# Covering an aromatic patch on a heptosyltransferase

## The surface the binder covers

The binder covers a largely greasy patch of its target, lipopolysaccharide heptosyltransferase II from a Burkholderiaceae bacterium. Tryptophans, phenylalanines and leucines supply most of the surface, and a few charged side chains lie among them.

Target sequence: MPRILVIAPHWIGDAVMSLPLITLIHNRFPNSSIDVLCTPWVGPIYRACPEMTSIIEHDFQHGALQWGLRRSIAQELKRQDYEMAFVLPNSFKSALIPWLAKIPKRIGYQGEFRFGLINLSLPNPSRHVRTPMIEHYAKLVEGLNPNSGSKKSSSASLND

The binder is a small helical protein of 88 residues.

Starting design: SPNAPEDRATERAVKRKIRELKRRVANGERITRRDLQDAVAVFRNLADANEAASKYDAEMAARFAALLEELYEVPVQMYKLQKWQEAQ

Folding the sequences together gives this model.
Amino acid sequence: MPRILVIAPHWIGDAVMSLPLITLIHNRFPNSSIDVLCTPWVGPIYRACPEMTSIIEHDFQHGALQWGLRRSIAQELKRQDYEMAFVLPNSFKSALIPWLAKIPKRIGYQGEFRFGLINLSLPNPSRHVRTPMIEHYAKLVEGLNPNSGSKKSSSASLND
Amino acid sequence: SPNAPEDRATERAVKRKIRELKRRVANGERITRRDLQDAVAVFRNLADANEAASKYDAEMAARFAALLEELYEVPVQMYKLQKWQEAQ
């Protein structure tokens, strides 16, 4: 049974906008477990999400690296053998835990100079293109497909 | 520790790199994509050294962790400077 990790956004509004992505992941991998790593103040959003298997809460401070905390969490998660991680924030530090945990597929938008931390990346839209956040997060599922930008999915690309 | 000389050499090299990069940022020097890639590679290599040291040398691991906290801000500042330079 595959294990899938989601790195949650820091803010409650963004967490709400991420819920359609969770549904898409579940539909693509219906026999998987989906765990979220988040702060305690966004945890209630994901507890309301029926597709979520586990909610892992840690007190990440905005603007701080907290290397010791991130490393200790990554050591714990490494034992879970996650097959993939969806990294919803664009920051360098948001990709550290999946990278340290040796998760083989780390999906995210190109972002803050995080070369090598994300290995299945989508181009981040220019700031002149207004994409609703729900759609922005939902598109992360497309990072699993090598030709996602050029391929029209007619066969429910969300299946296993 | 069986790797203490190699780890001490790593510590010295990282400290020198942090000083160099901080000086370049403070002086507003041009920051290339390769400069950012190199700085991130230093961070990743130090993270690997911290992981390895944690298995046999707690003191060395703590030194590497402190350097990671110090180094972290440098690529952030380099990135901000690069984006400002590109907008010129």

Two of its helices do the work. From helix 2, F43 rests against the target's L65, W67, F92 and L96, while V40 meets F92, F113 and F115. A47 touches W67 and W99. N50 hydrogen-bonds to W67 and R71, and E51 forms a salt bridge with R71. From helix 3, L68 and E69 meet W67, Y72 covers L65, F92 and K93, and P75 and Y79 reach F113. Structures and outcomes alike are calculated, not measured, and only experiments could confirm them.

Each mutant below is compared with the incumbent, the best design so far.

## F43 and N50 on helix 2

The first mutant carries F43M + N50V. It comes out far behind in the prediction, so the starting design remains the incumbent. F43 had touched four nonpolar target residues, and N50 had hydrogen-bonded to W67 and R71. The mutant's placement is too uncertain for its new contacts to be read. One likely factor is that valine's side chain cannot hydrogen-bond, but the pair cannot be separated here.

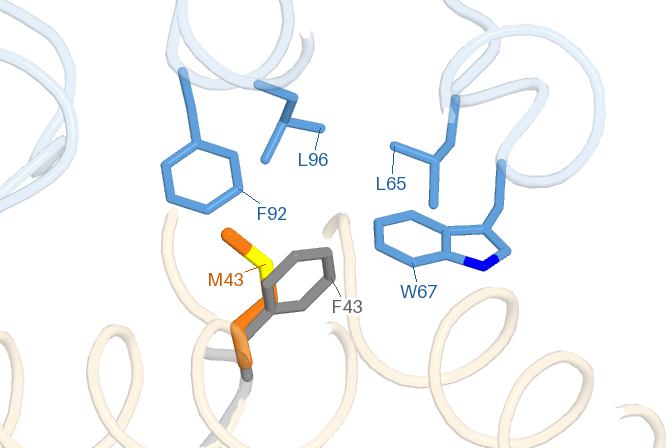
F43M with the target's L65, W67, F92 and L96, the mutant laid onto the earlier pose; old side chain gray, new one orange, target residues blue. Dashes in these pictures mark polar contacts in a single prediction; some don't hold up in repeat predictions, and the text doesn't count them.

N50E is tried alone next. The mutant is level with the incumbent in the prediction and is not carried forward. E50 keeps the hydrogen bond to W67 and exchanges the one to R71 for a salt bridge. Meanwhile the binder's S54 loses its own hydrogen bond to R71. Perhaps the new charge pairing is offset by that loss.

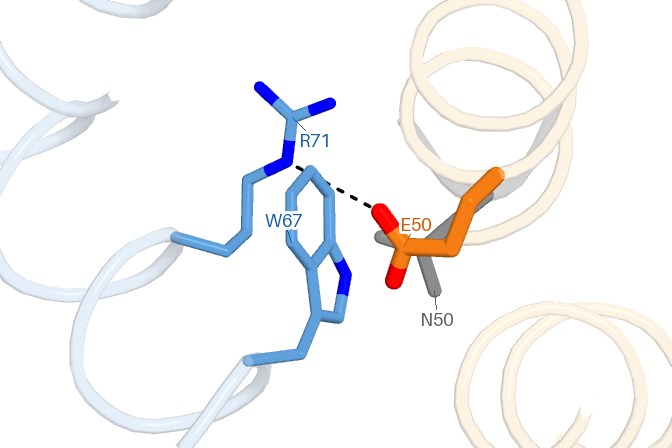
N50E beside the target's W67 and R71.

The third mutant combines N50S + E73D. It is predicted to destabilize the complex, and the incumbent stays. S50 only grazes W67 and no longer hydrogen-bonds to either target residue, probably because serine is shorter than asparagine. Position 73, on helix 3, has no steady target contact before or after, though its substitution cannot be ruled out as a contributor.

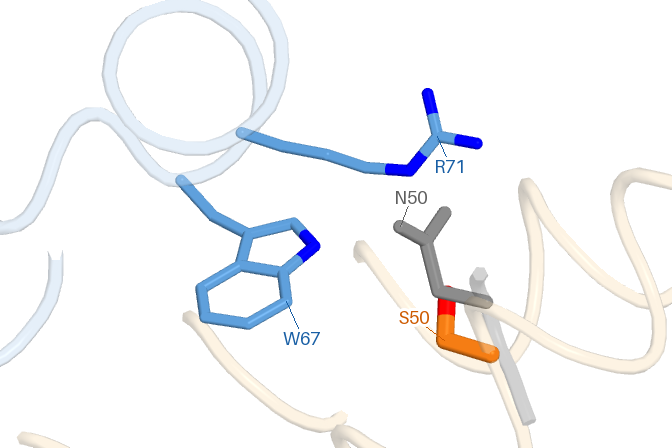
N50S beside the target's W67 and R71.

## Position 65 and the charge at E51

N27R + A65G follows, one substitution on helix 1 and one on helix 3. This mutant comes out ahead in the prediction and becomes the incumbent. The contacts explain little of the gain. Residue 27 has no steady target contact as either asparagine or arginine, and residue 65 lies lightly against W67 as either alanine or glycine. The one recorded shift is at the binder's E51, whose salt bridge moves from the target's R71 to its K78. Neither substitution can be credited alone.

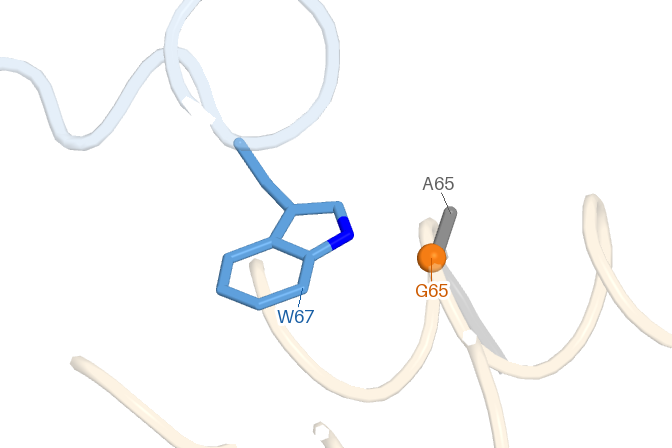
A65G near the target's W67, with the old binder laid onto the new pose.

The next mutant is E51I + V76N. It is predicted to destabilize the complex severely, and both substitutions are dropped. E51 had paired with K78; I51 instead rests against R71. An uncharged side chain cannot form a salt bridge, which may account for part of the loss. N76, on helix 3, still touches F113 as V76 did, while E69 loses its contact with W67.

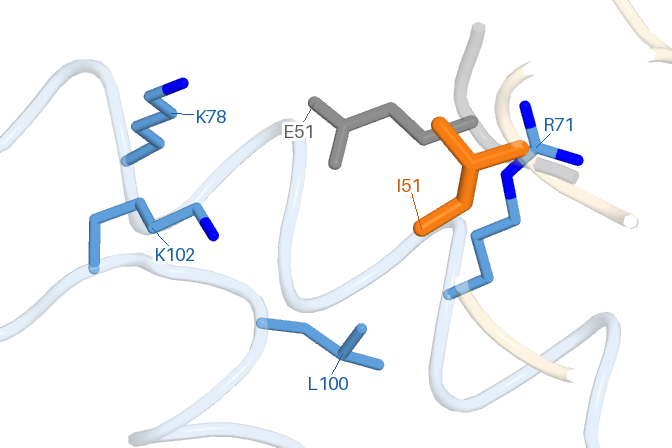
E51I with the target's R71, K78, L100 and K102.

## The middle of helix 2

A47F + V76F puts a large aromatic ring on each helix. The mutant falls far behind the incumbent in the prediction and is set aside. The new side chains do make contacts: F47 touches W67, W99 and L100, and F76 touches F92 and F113. But the whole binder shifts. R33, Q37 and V40 all lose F115, while L36 gains F113, R44 gains G116 and D48 gains a salt bridge with K102. The added bulk may be what forces the move, though which ring matters more is unknown.

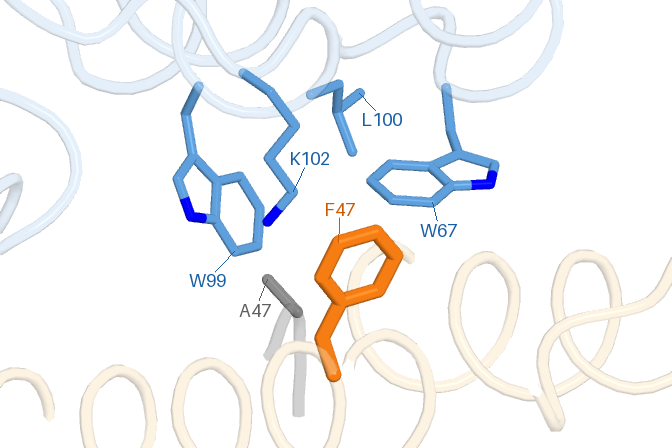
A47F with the target's W67, W99, L100 and K102, the old binder laid onto the new pose.

F43Y + Y72H alters two aromatic side chains that share the target's L65 and F92. The prediction puts this mutant far behind, and the incumbent holds. F43 also touches W67, and Y72 also touches K93. Neither replacement can be placed confidently, so their contacts remain unknown. Both changes add polarity to a mostly nonpolar patch, a plausible but unproven reason for the result.

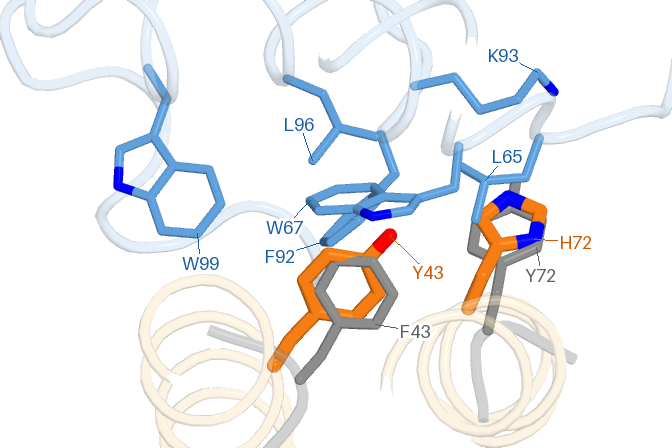
F43Y and Y72H with the target's L65, W67, F92, K93, L96 and W99.

V40I + D48E looks like a gentle pair, since each substitution adds only one carbon. Even so, it is predicted to destabilize the complex strongly and is not kept. I40 still meets F92 and F113 but loses F115. D48 had only a slight contact with W99, and E48 has none. Elsewhere, R33 loses F115, E51 loses its salt bridge with K78, and E69 loses W67. The extra size at position 40 may disturb the fit, but the pair leaves that unsettled.

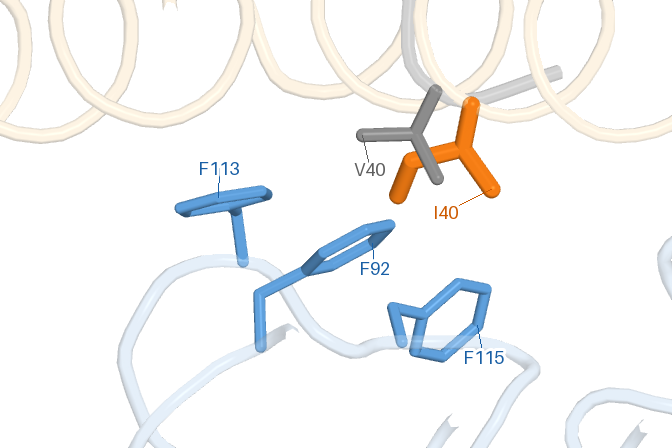
V40I with the target's F92, F113 and F115.

## Around F92 and F113

P75M is a single substitution on helix 3. The mutant comes out ahead in the prediction and becomes the new incumbent, now carrying N27R, A65G and P75M. P75 had touched F113 alone; M75 touches both F113 and F92. Methionine's longer nonpolar side chain probably suits these two aromatic residues.

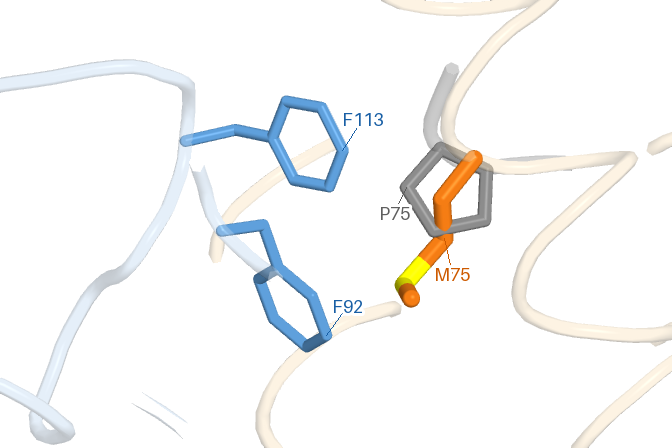
P75M with the target's F92 and F113.

F43L tests the central helix 2 position by itself. It comes out behind in the prediction, by a clear margin though not an extreme one, and F43 is retained. Of the phenylalanine's four partners, L65, W67, F92 and L96, the leucine keeps only F92. R44 also loses L117, S54 loses its hydrogen bond to R71, and E69 loses W67. Leucine is nonpolar too, so the smaller, non-aromatic side chain is the likely problem.

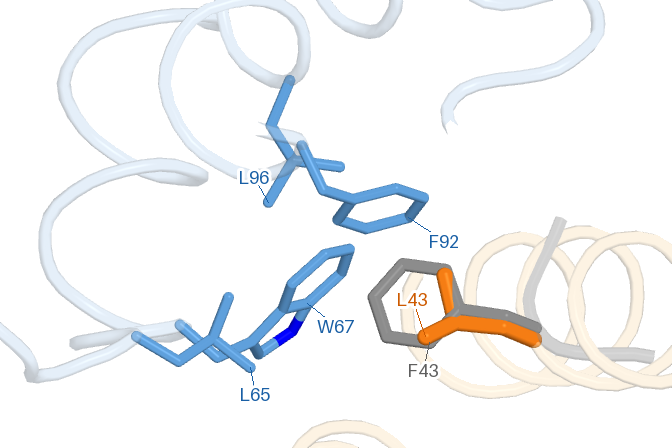
F43L with the target's L65, W67, F92 and L96.

R33Q + M75N brings more polar or less charged side chains to both helices. The prediction finds little to choose between this mutant and the incumbent, which stays. Q33 still touches F115, as R33 did. N75 keeps F113 but loses F92, and R44 gains a hydrogen bond to the backbone of F115. That gain may offset the shorter reach of N75.

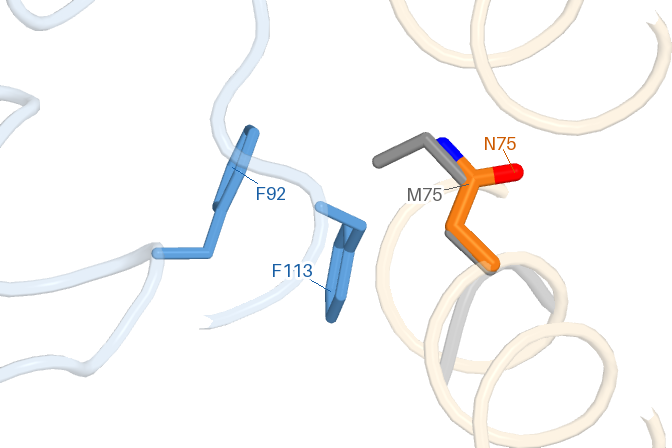
M75N with the target's F92 and F113.

## Along helix 3, from W67 to E112

L68Y + Y79E is next. The mutant is predicted to destabilize the complex severely, and the incumbent is unchanged. Y68 still rests against W67. At position 79, the tyrosine had touched E112 and F113, and the glutamate keeps only F113. R33 forms a salt bridge with E112 but gives up F115, which V40 also loses, and N50 loses its hydrogen bond to W67. Placing a negative charge near the target's own E112 is probably unfavorable, though L68Y may contribute.

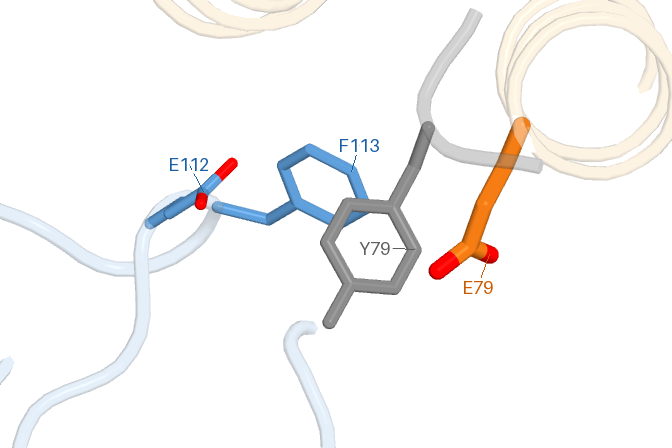
Y79E with the target's E112 and F113.

N50E returns, this time as N50E + Y72E. The pair comes out even with the incumbent in the prediction and is not adopted. E50 again keeps its hydrogen bond to W67 and forms a salt bridge with R71, again while S54 loses R71. E72 retains all three of the tyrosine's partners, L65, F92 and K93, and adds a salt bridge with K93. E69 also gains a hydrogen bond to the backbone of Q66. The new charge pairs may compensate for the lost aromatic ring.

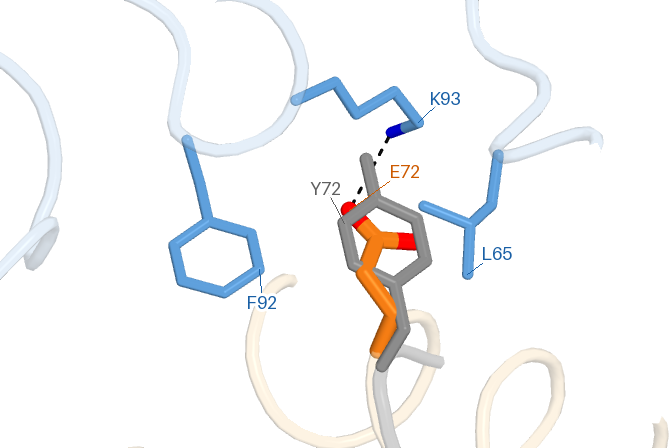
Y72E with the target's L65, F92 and K93.

L68I + V76L exchanges one nonpolar side chain for another at two sites. Its prediction is a near tie, so the incumbent remains. I68 keeps W67, and L76 rests more firmly against F113 than V76 did, while F43 loses L65. Similar size and polarity probably explain why so little changes.

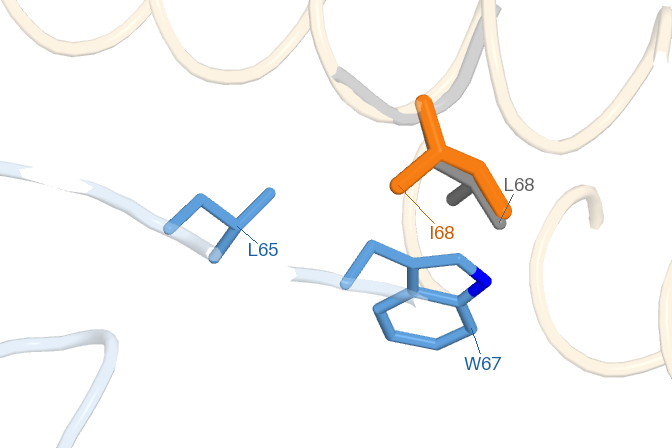
L68I with the target's L65 and W67.

## W99 and the last look at helix 3

A47I enlarges position 47 without adding a ring. Alone, it is about equal to the incumbent in the prediction and is not carried forward. I47 keeps W67 but loses W99. V40 loses F113, F43 loses W67 and R44 loses L117, while E69 gains contact with Q66, including a hydrogen bond to its backbone. These gains and losses may roughly cancel.

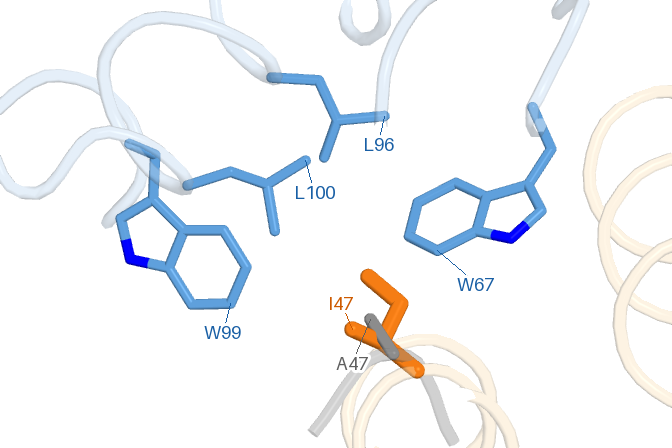
A47I with the target's W67, L96, W99 and L100.

Y72M + Y79I removes two tyrosines from helix 3. The mutant comes out far behind in the prediction, and both tyrosines stay. M72 touches the same L65, F92 and K93 as before, whereas I79 keeps E112 but loses F113. R33 and V40 also lose F115, and E69 loses W67. Losing two aromatic rings is a reasonable suspect, but the contacts do not say which matters more.

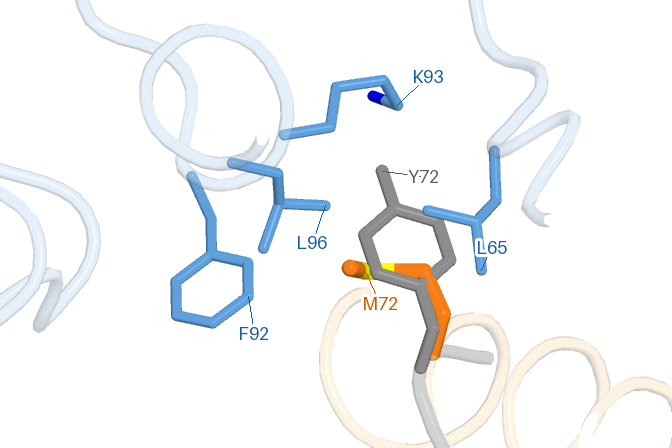
Y72M with the target's L65, F92, K93 and L96.

## The design that stands

The best design is therefore the starting one with N27R + A65G + P75M, predicted to bind far better than the start.

Final design: SPNAPEDRATERAVKRKIRELKRRVARGERITRRDLQDAVAVFRNLADANEAASKYDAEMAARFGALLEELYEVMVQMYKLQKWQEAQ

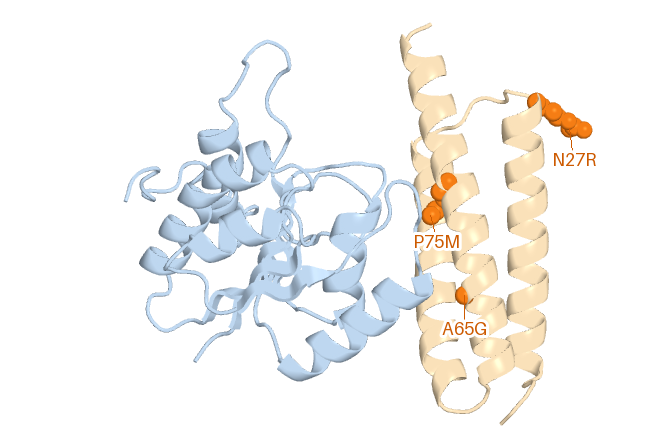
The whole final complex, target pale blue and binder pale orange, with the side chains at N27R, A65G and P75M shown as orange spheres.

## What this target wants from a binder

The predictions favor an aromatic, nonpolar side chain at position 43, facing L65, W67, F92 and L96. Leucine alone is worse there, and methionine and tyrosine fail in company with other changes. Position 50 favors a polar side chain long enough to engage W67 and R71: asparagine and glutamate serve about equally, while serine and valine appear only in losing pairs.

Near F92 and F113, methionine at 75 improves on proline, though asparagine held level when paired with R33Q. Position 68 tolerates leucine or isoleucine against W67. At 72, tyrosine is a sound choice, and glutamate may also serve beside K93. Tyrosine at 79 is worth keeping, since both pairs that replaced it did badly.

Some cautions are less certain because edits came together. Avoid crowding position 47 with phenylalanine, although isoleucine is tolerated; be wary of enlarging V40; and do not put a negative charge at 79, near E112. Keeping an acid at 51 is prudent, although its salt bridge is not among the final design's steady contacts. The gain from N27R + A65G remains unexplained, a reminder that contacts alone do not account for every prediction.